# Fitting a minibinder to ribosomal protein uL18

How does a small protein hold a surface where positive charges, negative charges and nonpolar patches lie side by side? Any polar group it covers gives up water and may need a new partner, while nonpolar groups call for a close fit. This site on bacterial large ribosomal subunit protein uL18 poses that problem for an 85-residue minibinder.

Target sequence: MRYKRLKQSNRRRKYRVRKKVKGDSDRPRLSVYRSNKNITAQIIDDRSGVTLASASTMQEALKKDIGHGGNAEAAKTVGETLAKRASEVGIKLVRFDRGAYRYHGRVKALADAAREAGLVF

Starting binder: PSRIERYAELAARLARELGIEARVREFRFPNNHIFVFKLRRGGETSWLTLQEARGEIRVYKTWEGSDEVLEAEASPEAIEELLRQ

Here is the predicted structure of the unmutated complex.
């Protein structure tokens, strides 16, 4: 009985579901690195090893708007900037790789800001 | 209004009708026109994203804390269904 109700498959035919995928040109990997003073995010095509877009609190263009690179507000700025740069080069869909970091604090702030600026993950 | 603008207006209206709190942002880039709806329902956060590129409009649904992505060609039916997910 339960198996019949769990097989509502006609709706799934209308919508493609994308699960976790190793970063490639269709869904490159969004990688985050943080230290006490800085946070960096990169979108990487793992098949070619190429960084397709990046943003960091260490970049001069962002330093003017950021007081301290180790807080949530700085992380939001990095996330917003990354999403803008990604869109400018045609990147729409990424796989978020938080590595060993928890989805919390600065990492969450970066991810949420990137999503709110149009990056899909 | 363009097609994607009409879809964004529809998405906003459907979200209200479904009781989904939504905040929308619009981005226009050289290769991409985007509307992002940040959605709140029952304490859960999700996003509905409309993107137009190269004459094609796609809609995506994603959730905070999940790597699942639903993707479809934009249509009134797809937008409503994804909002309900």
């Amino acid at each position: 009985m339960r198996y019949k109700r769990l097989k509502q498959s006609n709706r799934r035919r209308k919508y493609r579901v994308r699960k976790k995928v190793k970063g490639d040109s269709d869904r490159p990997r969004l990688s985050v690195y943080r230290s006490n003073k800085n946070i960096t995010a990169q979108i990487i095509d793992d098949r070619s090893g190429v960084t397709l877009a990046s943003a960091s609190t260490m970049q001069e263009a962002l330093k003017k708007d950021i007081g301290h690179g180790g807080n949530a507000e700085a992380a939001k700025t990095v996330g917003e900037t990354l999403a803008k740069r990604a869109s400018e080069v045609g990147i729409k869909l990424v796989r978020f790789d938080r590595g060993a970091y928890r989805y919390h604090g600065r990492v969450k702030a970066l991810a949420d800001a990137a999503r709110e600026a149009g990056l899909v993950f | 209004p363009s097609r994607i603008e009409r879809y964004a207006e529809l998405a906003a209206r459907l979200a209200r009708e479904l009781g989904i709190e939504a905040r929308v942002r619009e981005f226009r880039f050289p290769n991409n026109h985007i509307f992002v709806f940040k959605l709140r329902r029952g304490g859960e956060t999700s996003w509905l994203t409309l993107q137009e590129a190269r004459g094609e409009i796609r809609v995506y649904k994603t959730w905070e804390g999940s790597d699942e992505v639903l993707e479809a060609e934009a249509s009134p039916e797809a937008i409503e269904e994804l909002l309900r997910q």

All structures and changes in binding here come from computation, not measurement. Each variant makes one substitution in the parent, meaning the best design so far.

## E77V

Is the binder with E77V predicted to be weaker or stronger?

Result: Neither. Glu77, in the binder's second helix, only grazes target Tyr15, whereas valine rests against the ring. Elsewhere the binder gains contacts with target Lys20, but its Arg23 loses a salt bridge to target Glu116. These changes may offset one another, and the parent stays.

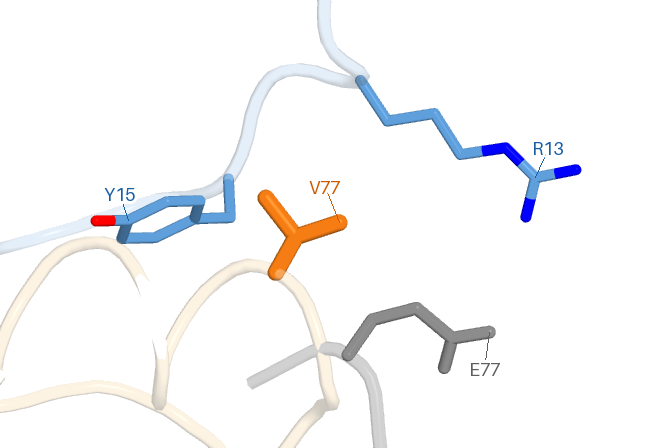
E77V beside target Arg13 and Tyr15, with the old side chain in gray, the new one in orange and target residues in blue. Each close-up shows one of several predicted models, with close polar atoms joined by dashes; only those that persist from model to model count as bonds in the text.

## E68D

What is the computed verdict on E68D: a help, a hindrance or neither for binding?

Result: Neither, really. The binder's loop residue Glu68 brushes target Arg18 and Lys19. The shorter aspartate keeps the negative charge and forms a salt bridge with Lys19. An exposed ion pair competes with water, which may explain why it adds so little. Glu68 is retained.

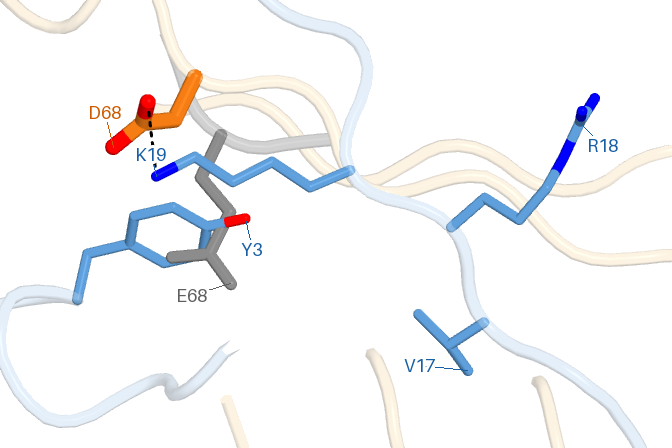
E68D with target Tyr3, Val17, Arg18 and Lys19.

## E64L

If the E64L variant were made, would it lose grip on the target?

Result: Yes, its grip is predicted to loosen. Glu64, in a binder loop, lies against target Tyr103 and pairs with Lys108, although it also sits near the like charge of Asp112. With leucine, no reliable bound arrangement emerges, so its contacts are unknown. A nonpolar side chain plausibly suits this charged patch poorly. The substitution is dropped.

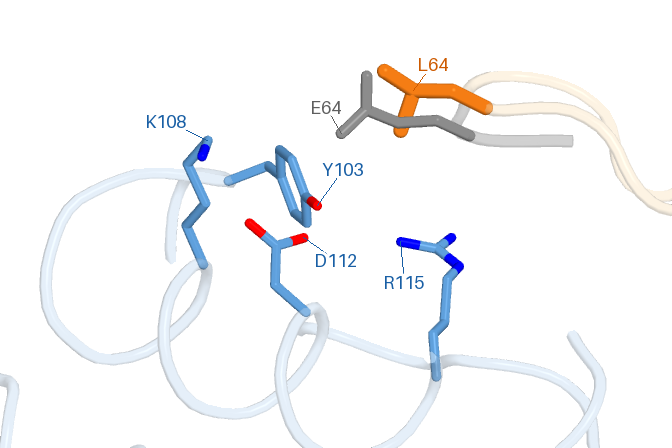
E64L with target Tyr103, Lys108, Asp112 and Arg115.

## W47F

With W47F in place, would the binder hold the target more firmly?

Result: No, the modelled hold is about as firm as before. On the binder's third strand, tryptophan and phenylalanine both lean on target Arg115, suggesting that the smaller ring offers enough surface. The salt bridge from binder Arg23 to target Glu116 disappears without evident cost. The parent keeps Trp47.

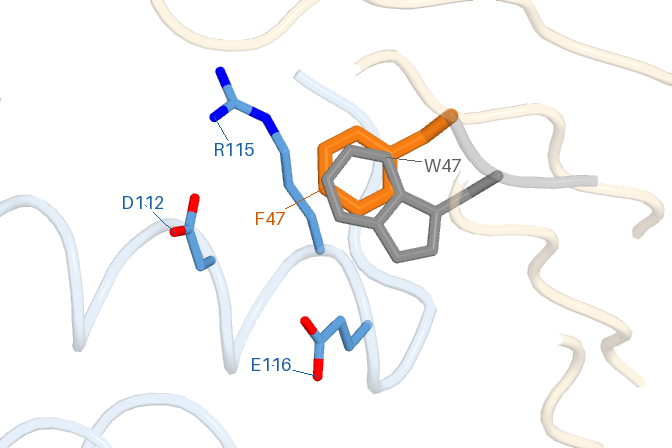
W47F with target Asp112, Arg115 and Glu116.

## Q51Y

Does Q51Y make predicted binding weaker or stronger?

Result: Stronger. Gln51, on the binder's third strand, contacts target Lys92 and hydrogen-bonds to the backbone of Gly118. Tyrosine keeps only the Lys92 contact, and binder Arg23 also loses its salt bridge to target Glu116. No new contact explains the gain, though a broad ring may cover the lysine's hydrocarbon stem better. This variant becomes the parent.

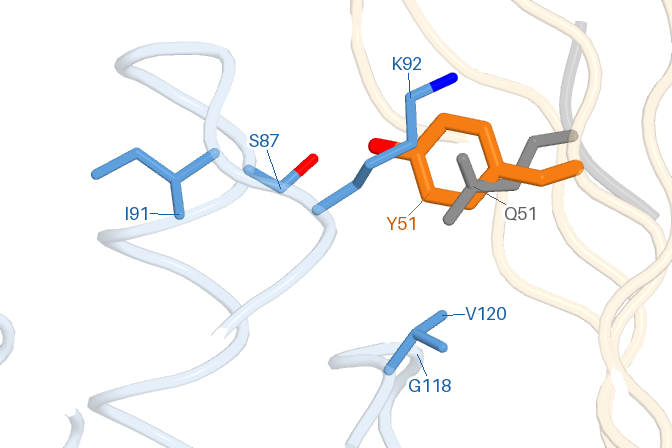
Q51Y with target Ser87, Ile91, Lys92, Gly118 and Val120.

## Y60M

Is Y60M expected to help binding, hinder it or do neither?

Result: Neither, really. Tyr60, on the binder's fourth strand, lies across target Lys92, Leu93 and Val120. Methionine meets target Arg27 instead, and the binder shifts, its Phe27 moving from target Glu116 and Ala117 to Gly118 and Val120. One fit seems to replace a comparable one, and Tyr60 stays.

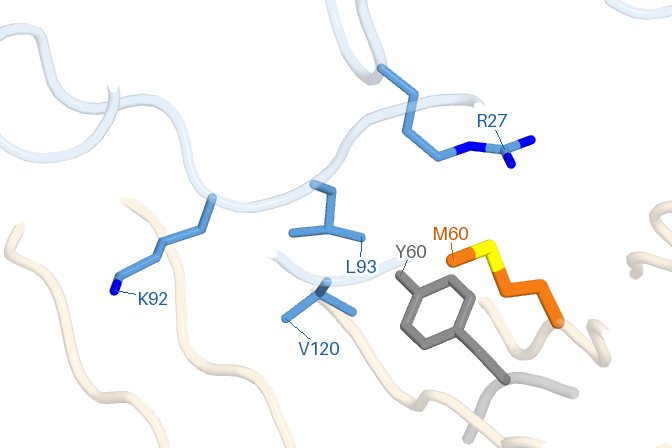
Y60M with target Arg27, Lys92, Leu93 and Val120.

## A74Q

Would the A74Q variant lose grip on the target?

Result: No, its computed grip stays about the same. Neither alanine nor the longer, polar glutamine makes lasting contact with the target from this binder loop, so the added amide apparently finds no partner there. The parent is unchanged.

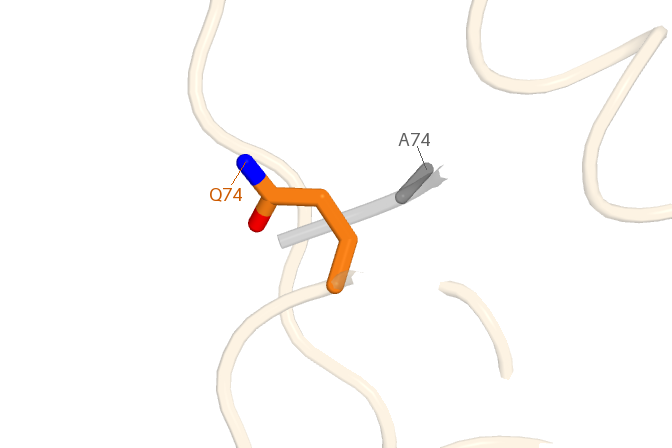
A74Q, with no target residue near enough to be drawn.

## E77D

Would a binder carrying E77D hold on more firmly?

Result: No, it is predicted to hold about as firmly as before. In the current parent, Glu77 on the second helix has no stable target contact, and aspartate only skims target Tyr15. Together with the valine variant, this suggests a peripheral position. Glu77 remains.

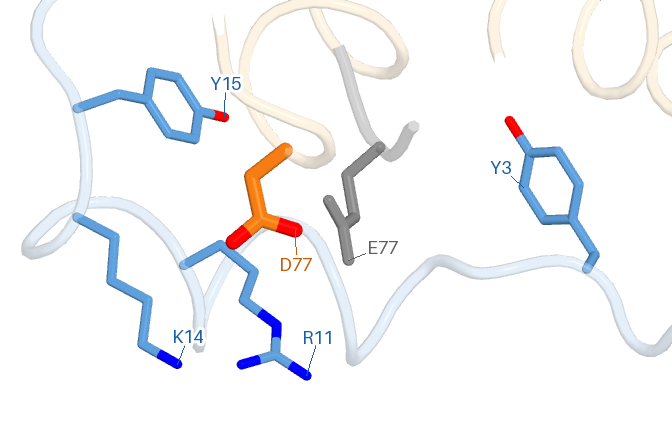
E77D with target Tyr3, Arg11, Lys14 and Tyr15.

## F29Y

Weaker or stronger: how is the binder with F29Y expected to bind?

Result: Much stronger, by prediction. Phe29, on the binder's first strand, sits against Lys84 and Ser87 in a target helix. Tyrosine preserves that packing and adds a hydrogen bond to the backbone of target Ala117. Around target Glu116, binder Arg23 regains its salt bridge while binder Lys38 loses its packing. The likely benefit is a hydroxyl that anchors an already well-placed ring. F29Y joins Q51Y in the parent.

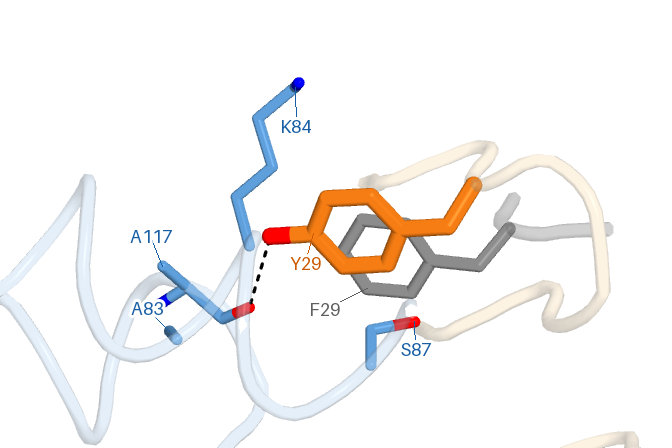
F29Y with target Ala83, Lys84, Ser87 and Ala117.

## E64S

What is the verdict on E64S: a help, a hindrance or neither?

Result: A help to predicted binding. In this binder loop, serine gives up glutamate's contact with target Tyr103 and its salt bridge to Lys108, but hydrogen-bonds to Asp112, where like charges previously sat close together. Nearby, binder Trp47 gains contact with target Asp112, while binder Thr62 loses its hydrogen bond to the backbone of target Phe121.

Leucine also removes the charge yet fares worse in an earlier parent, so the advantage probably depends on a small polar group that can partner the aspartate. E64S is carried forward.

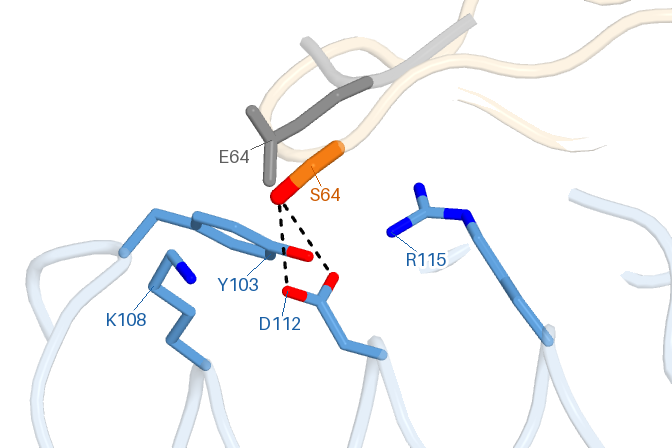
E64S with target Tyr103, Lys108, Asp112 and Arg115.

## N31H

If the N31H variant were made, would its grip slacken?

Result: No, its modelled grip is essentially unchanged. The binder's loop residue Asn31 lightly touches target Ser87 and Glu88, and histidine merely grazes Glu88. Neither side chain appears engaged enough to matter, and the parent keeps Asn31.

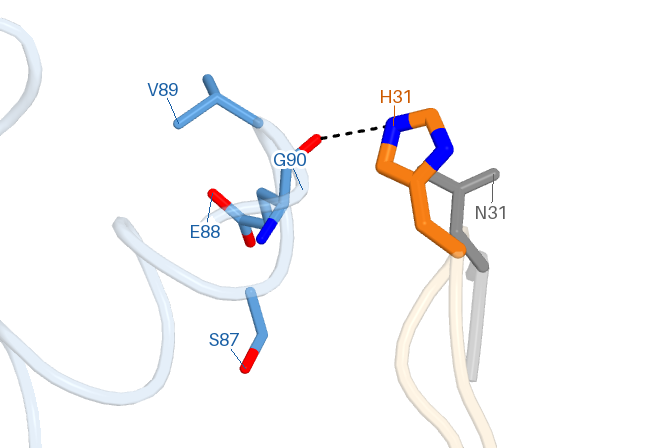
N31H with target Ser87, Glu88, Val89 and Gly90.

## L70Y

Given L70Y, would the binder hold the target more firmly?

Result: No, the expected hold is much as before. Leu70, on the binder's fifth strand, makes nonpolar contact with target Val17. Tyrosine keeps it and also reaches Lys19, but touching a flexible lysine may be worth little here. The substitution is not kept.

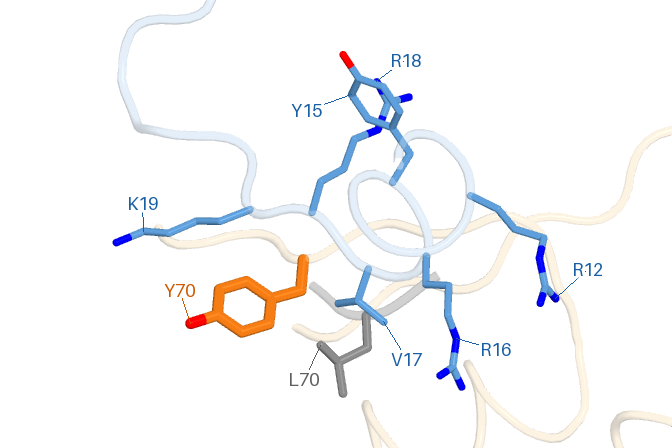
L70Y with target Tyr15, Arg16, Val17, Arg18 and Lys19.

## K61R

Is computed binding weaker or stronger with K61R?

Result: Neither. Position 61 lies on the binder's fourth strand between Tyr60 and Thr62, which both meet the target. Strand side chains alternate in direction, which probably explains why neither lysine nor arginine makes sustained contact. Lys61 stays.

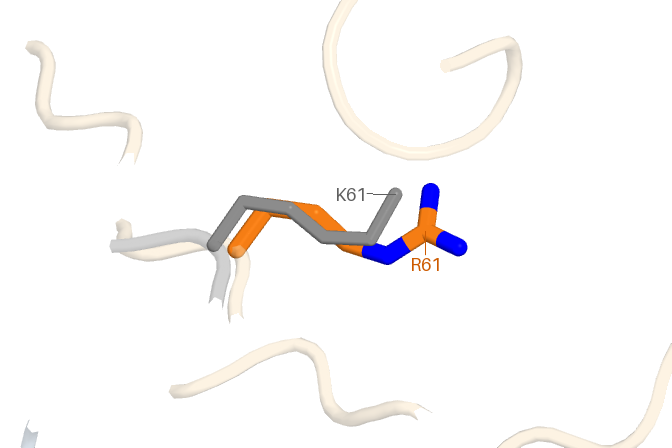
K61R, with no target residue close enough to show.

## E71Q

Does E71Q help predicted binding, hinder it or do neither?

Result: Neither, really. Glu71, on the binder's fifth strand, forms salt bridges with target Arg16 and Arg18 and pairs its backbone with that of Arg16. Neutral glutamine loses the bridges, bonds to the backbone of target Tyr15 instead and rests against Val17. Binder Glu68 now pairs with target Arg16, and binder Val69 bonds to the backbone of target Val17, which may compensate. The parent stands.

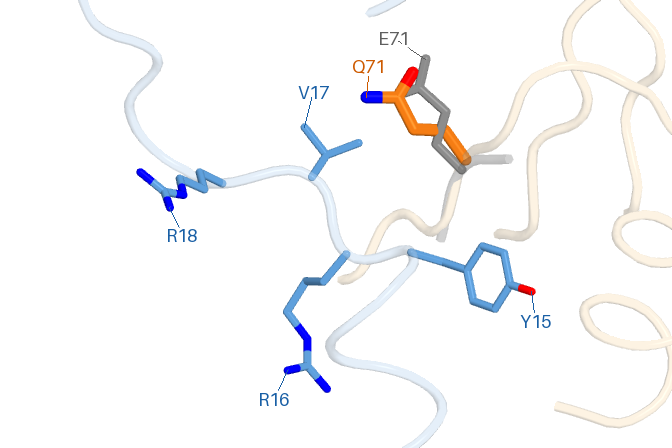
E71Q with target Tyr15, Arg16, Val17 and Arg18.

## G65D

Would the binder lose grip with G65D?

Result: Yes, its computed grip loosens. The backbone of binder Gly65 hydrogen-bonds to target Tyr103, whereas aspartate finds no lasting contact. The neighboring Ser64 also loses its bond to target Asp112, and contacts regained by binder Thr49 and Thr62 apparently do not make up the difference. Glycine may permit a loop shape that aspartate disfavors. Gly65 is retained.

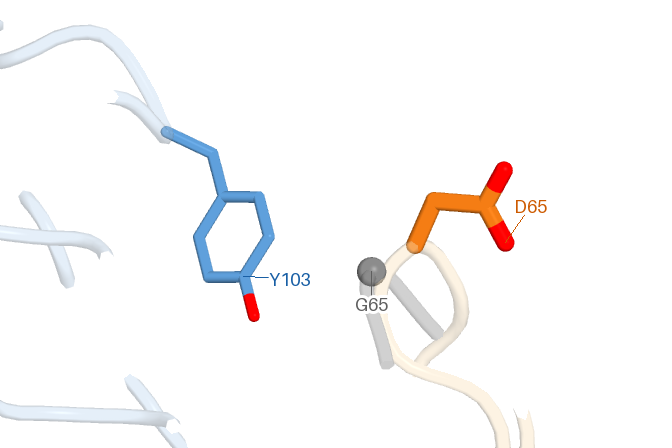
G65D with target Tyr103.

## W47F in the current parent

With Tyr29, Tyr51 and Ser64 now in the binder, would W47F give a firmer hold?

Result: No, the predicted hold is about as firm as before. Trp47 now reaches from the third strand to target Asp112, Arg115 and Glu116, and phenylalanine meets the same residues. Either aromatic ring seems adequate against this helix, and Trp47 remains.

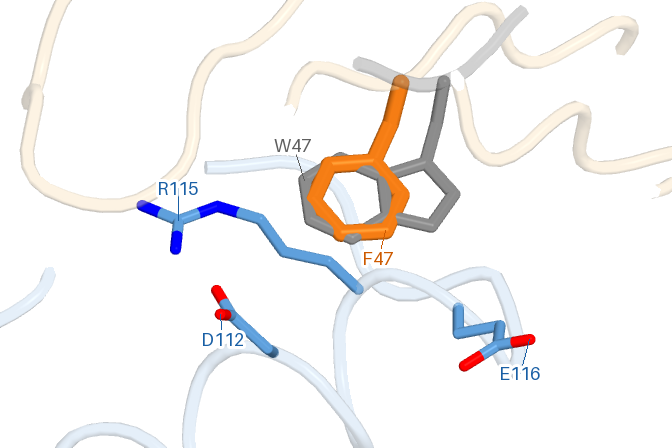
W47F beside target Asp112, Arg115 and Glu116.

## K38T

Is the binder with K38T modelled as weaker or stronger?

Result: Neither. Lys38, on the binder's second strand, forms a salt bridge with target Glu116, which the short, neutral threonine scarcely reaches. Binder Pro30 and Ile34 also lose touch with target Glu88 and Gly118, respectively. The contacts do not explain why these losses cost so little. The parent keeps Lys38.

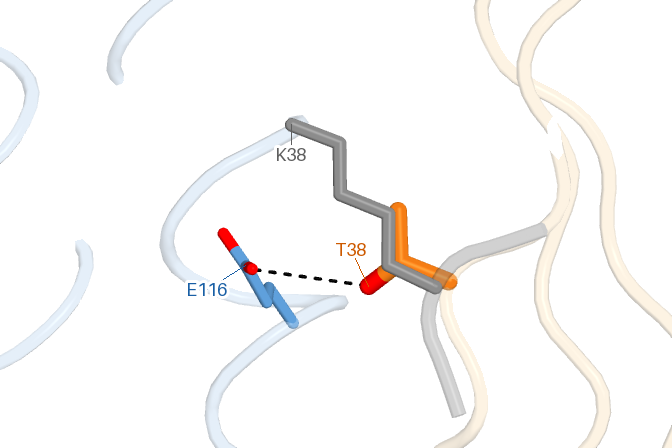
K38T with target Glu116.

## Y51D

Is Y51D a help, a hindrance or neither for binding the target?

Result: A large predicted hindrance. Tyr51, on the binder's third strand, lies along target Lys92. Aspartate might seem a natural partner for lysine, but the variant yields no dependable placement on the target. Since tyrosine also outperforms glutamine here, the position probably rewards packing surface, which a short, strongly hydrated acid lacks. Tyr51 stays.

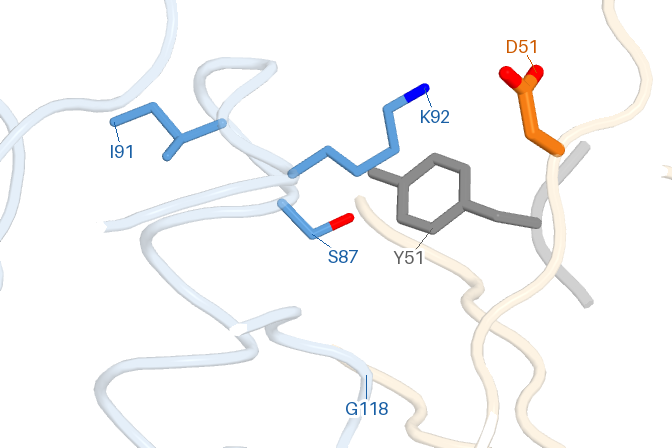
Y51D laid onto the parent's pose, with target Ser87, Ile91, Lys92 and Gly118.

## Which design comes out best?

The best design carries F29Y, Q51Y and E64S. It is predicted to bind far better than the starting binder, and its interface is modelled with confidence.

Final binder: PSRIERYAELAARLARELGIEARVREFRYPNNHIFVFKLRRGGETSWLTLYEARGEIRVYKTWSGSDEVLEAEASPEAIEELLRQ

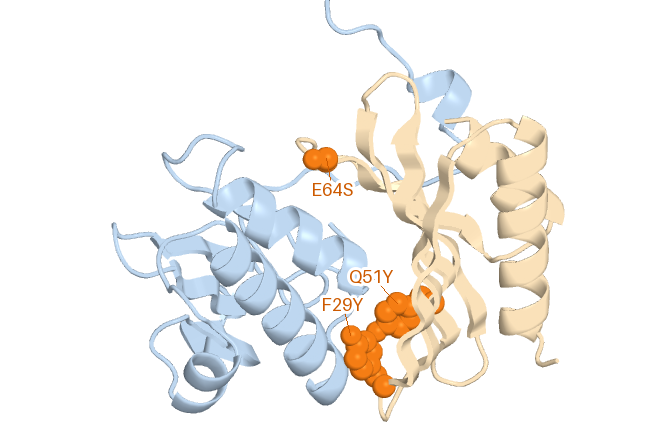
The whole final complex, with the target in pale blue, the binder in pale orange and the side chains that differ from the start as orange spheres.

## What does this target want from a binder?

The predictions favor a sheet that presents aromatic side chains, with polar groups placed where they have partners. Tyrosine is preferred at binder position 29, where it packs against target Lys84 and Ser87 and bonds to the backbone of Ala117, and at position 51, against target Lys92. In the binder's loop, they favor a small hydrogen-bonding residue at 64, facing target Asp112, followed by glycine at 65.

Binder Phe27, Trp47 and Tyr60 supply further packing, although phenylalanine serves at 47 and methionine at 60. The binder's fifth strand runs along target Tyr15 to Arg18 and tolerates some change, and gaining or losing salt bridges at positions 38, 68 and 71 makes little predicted difference. The choices to avoid are a short acid at 51, a nonpolar side chain such as leucine at 64, and aspartate in place of the binder's Gly65.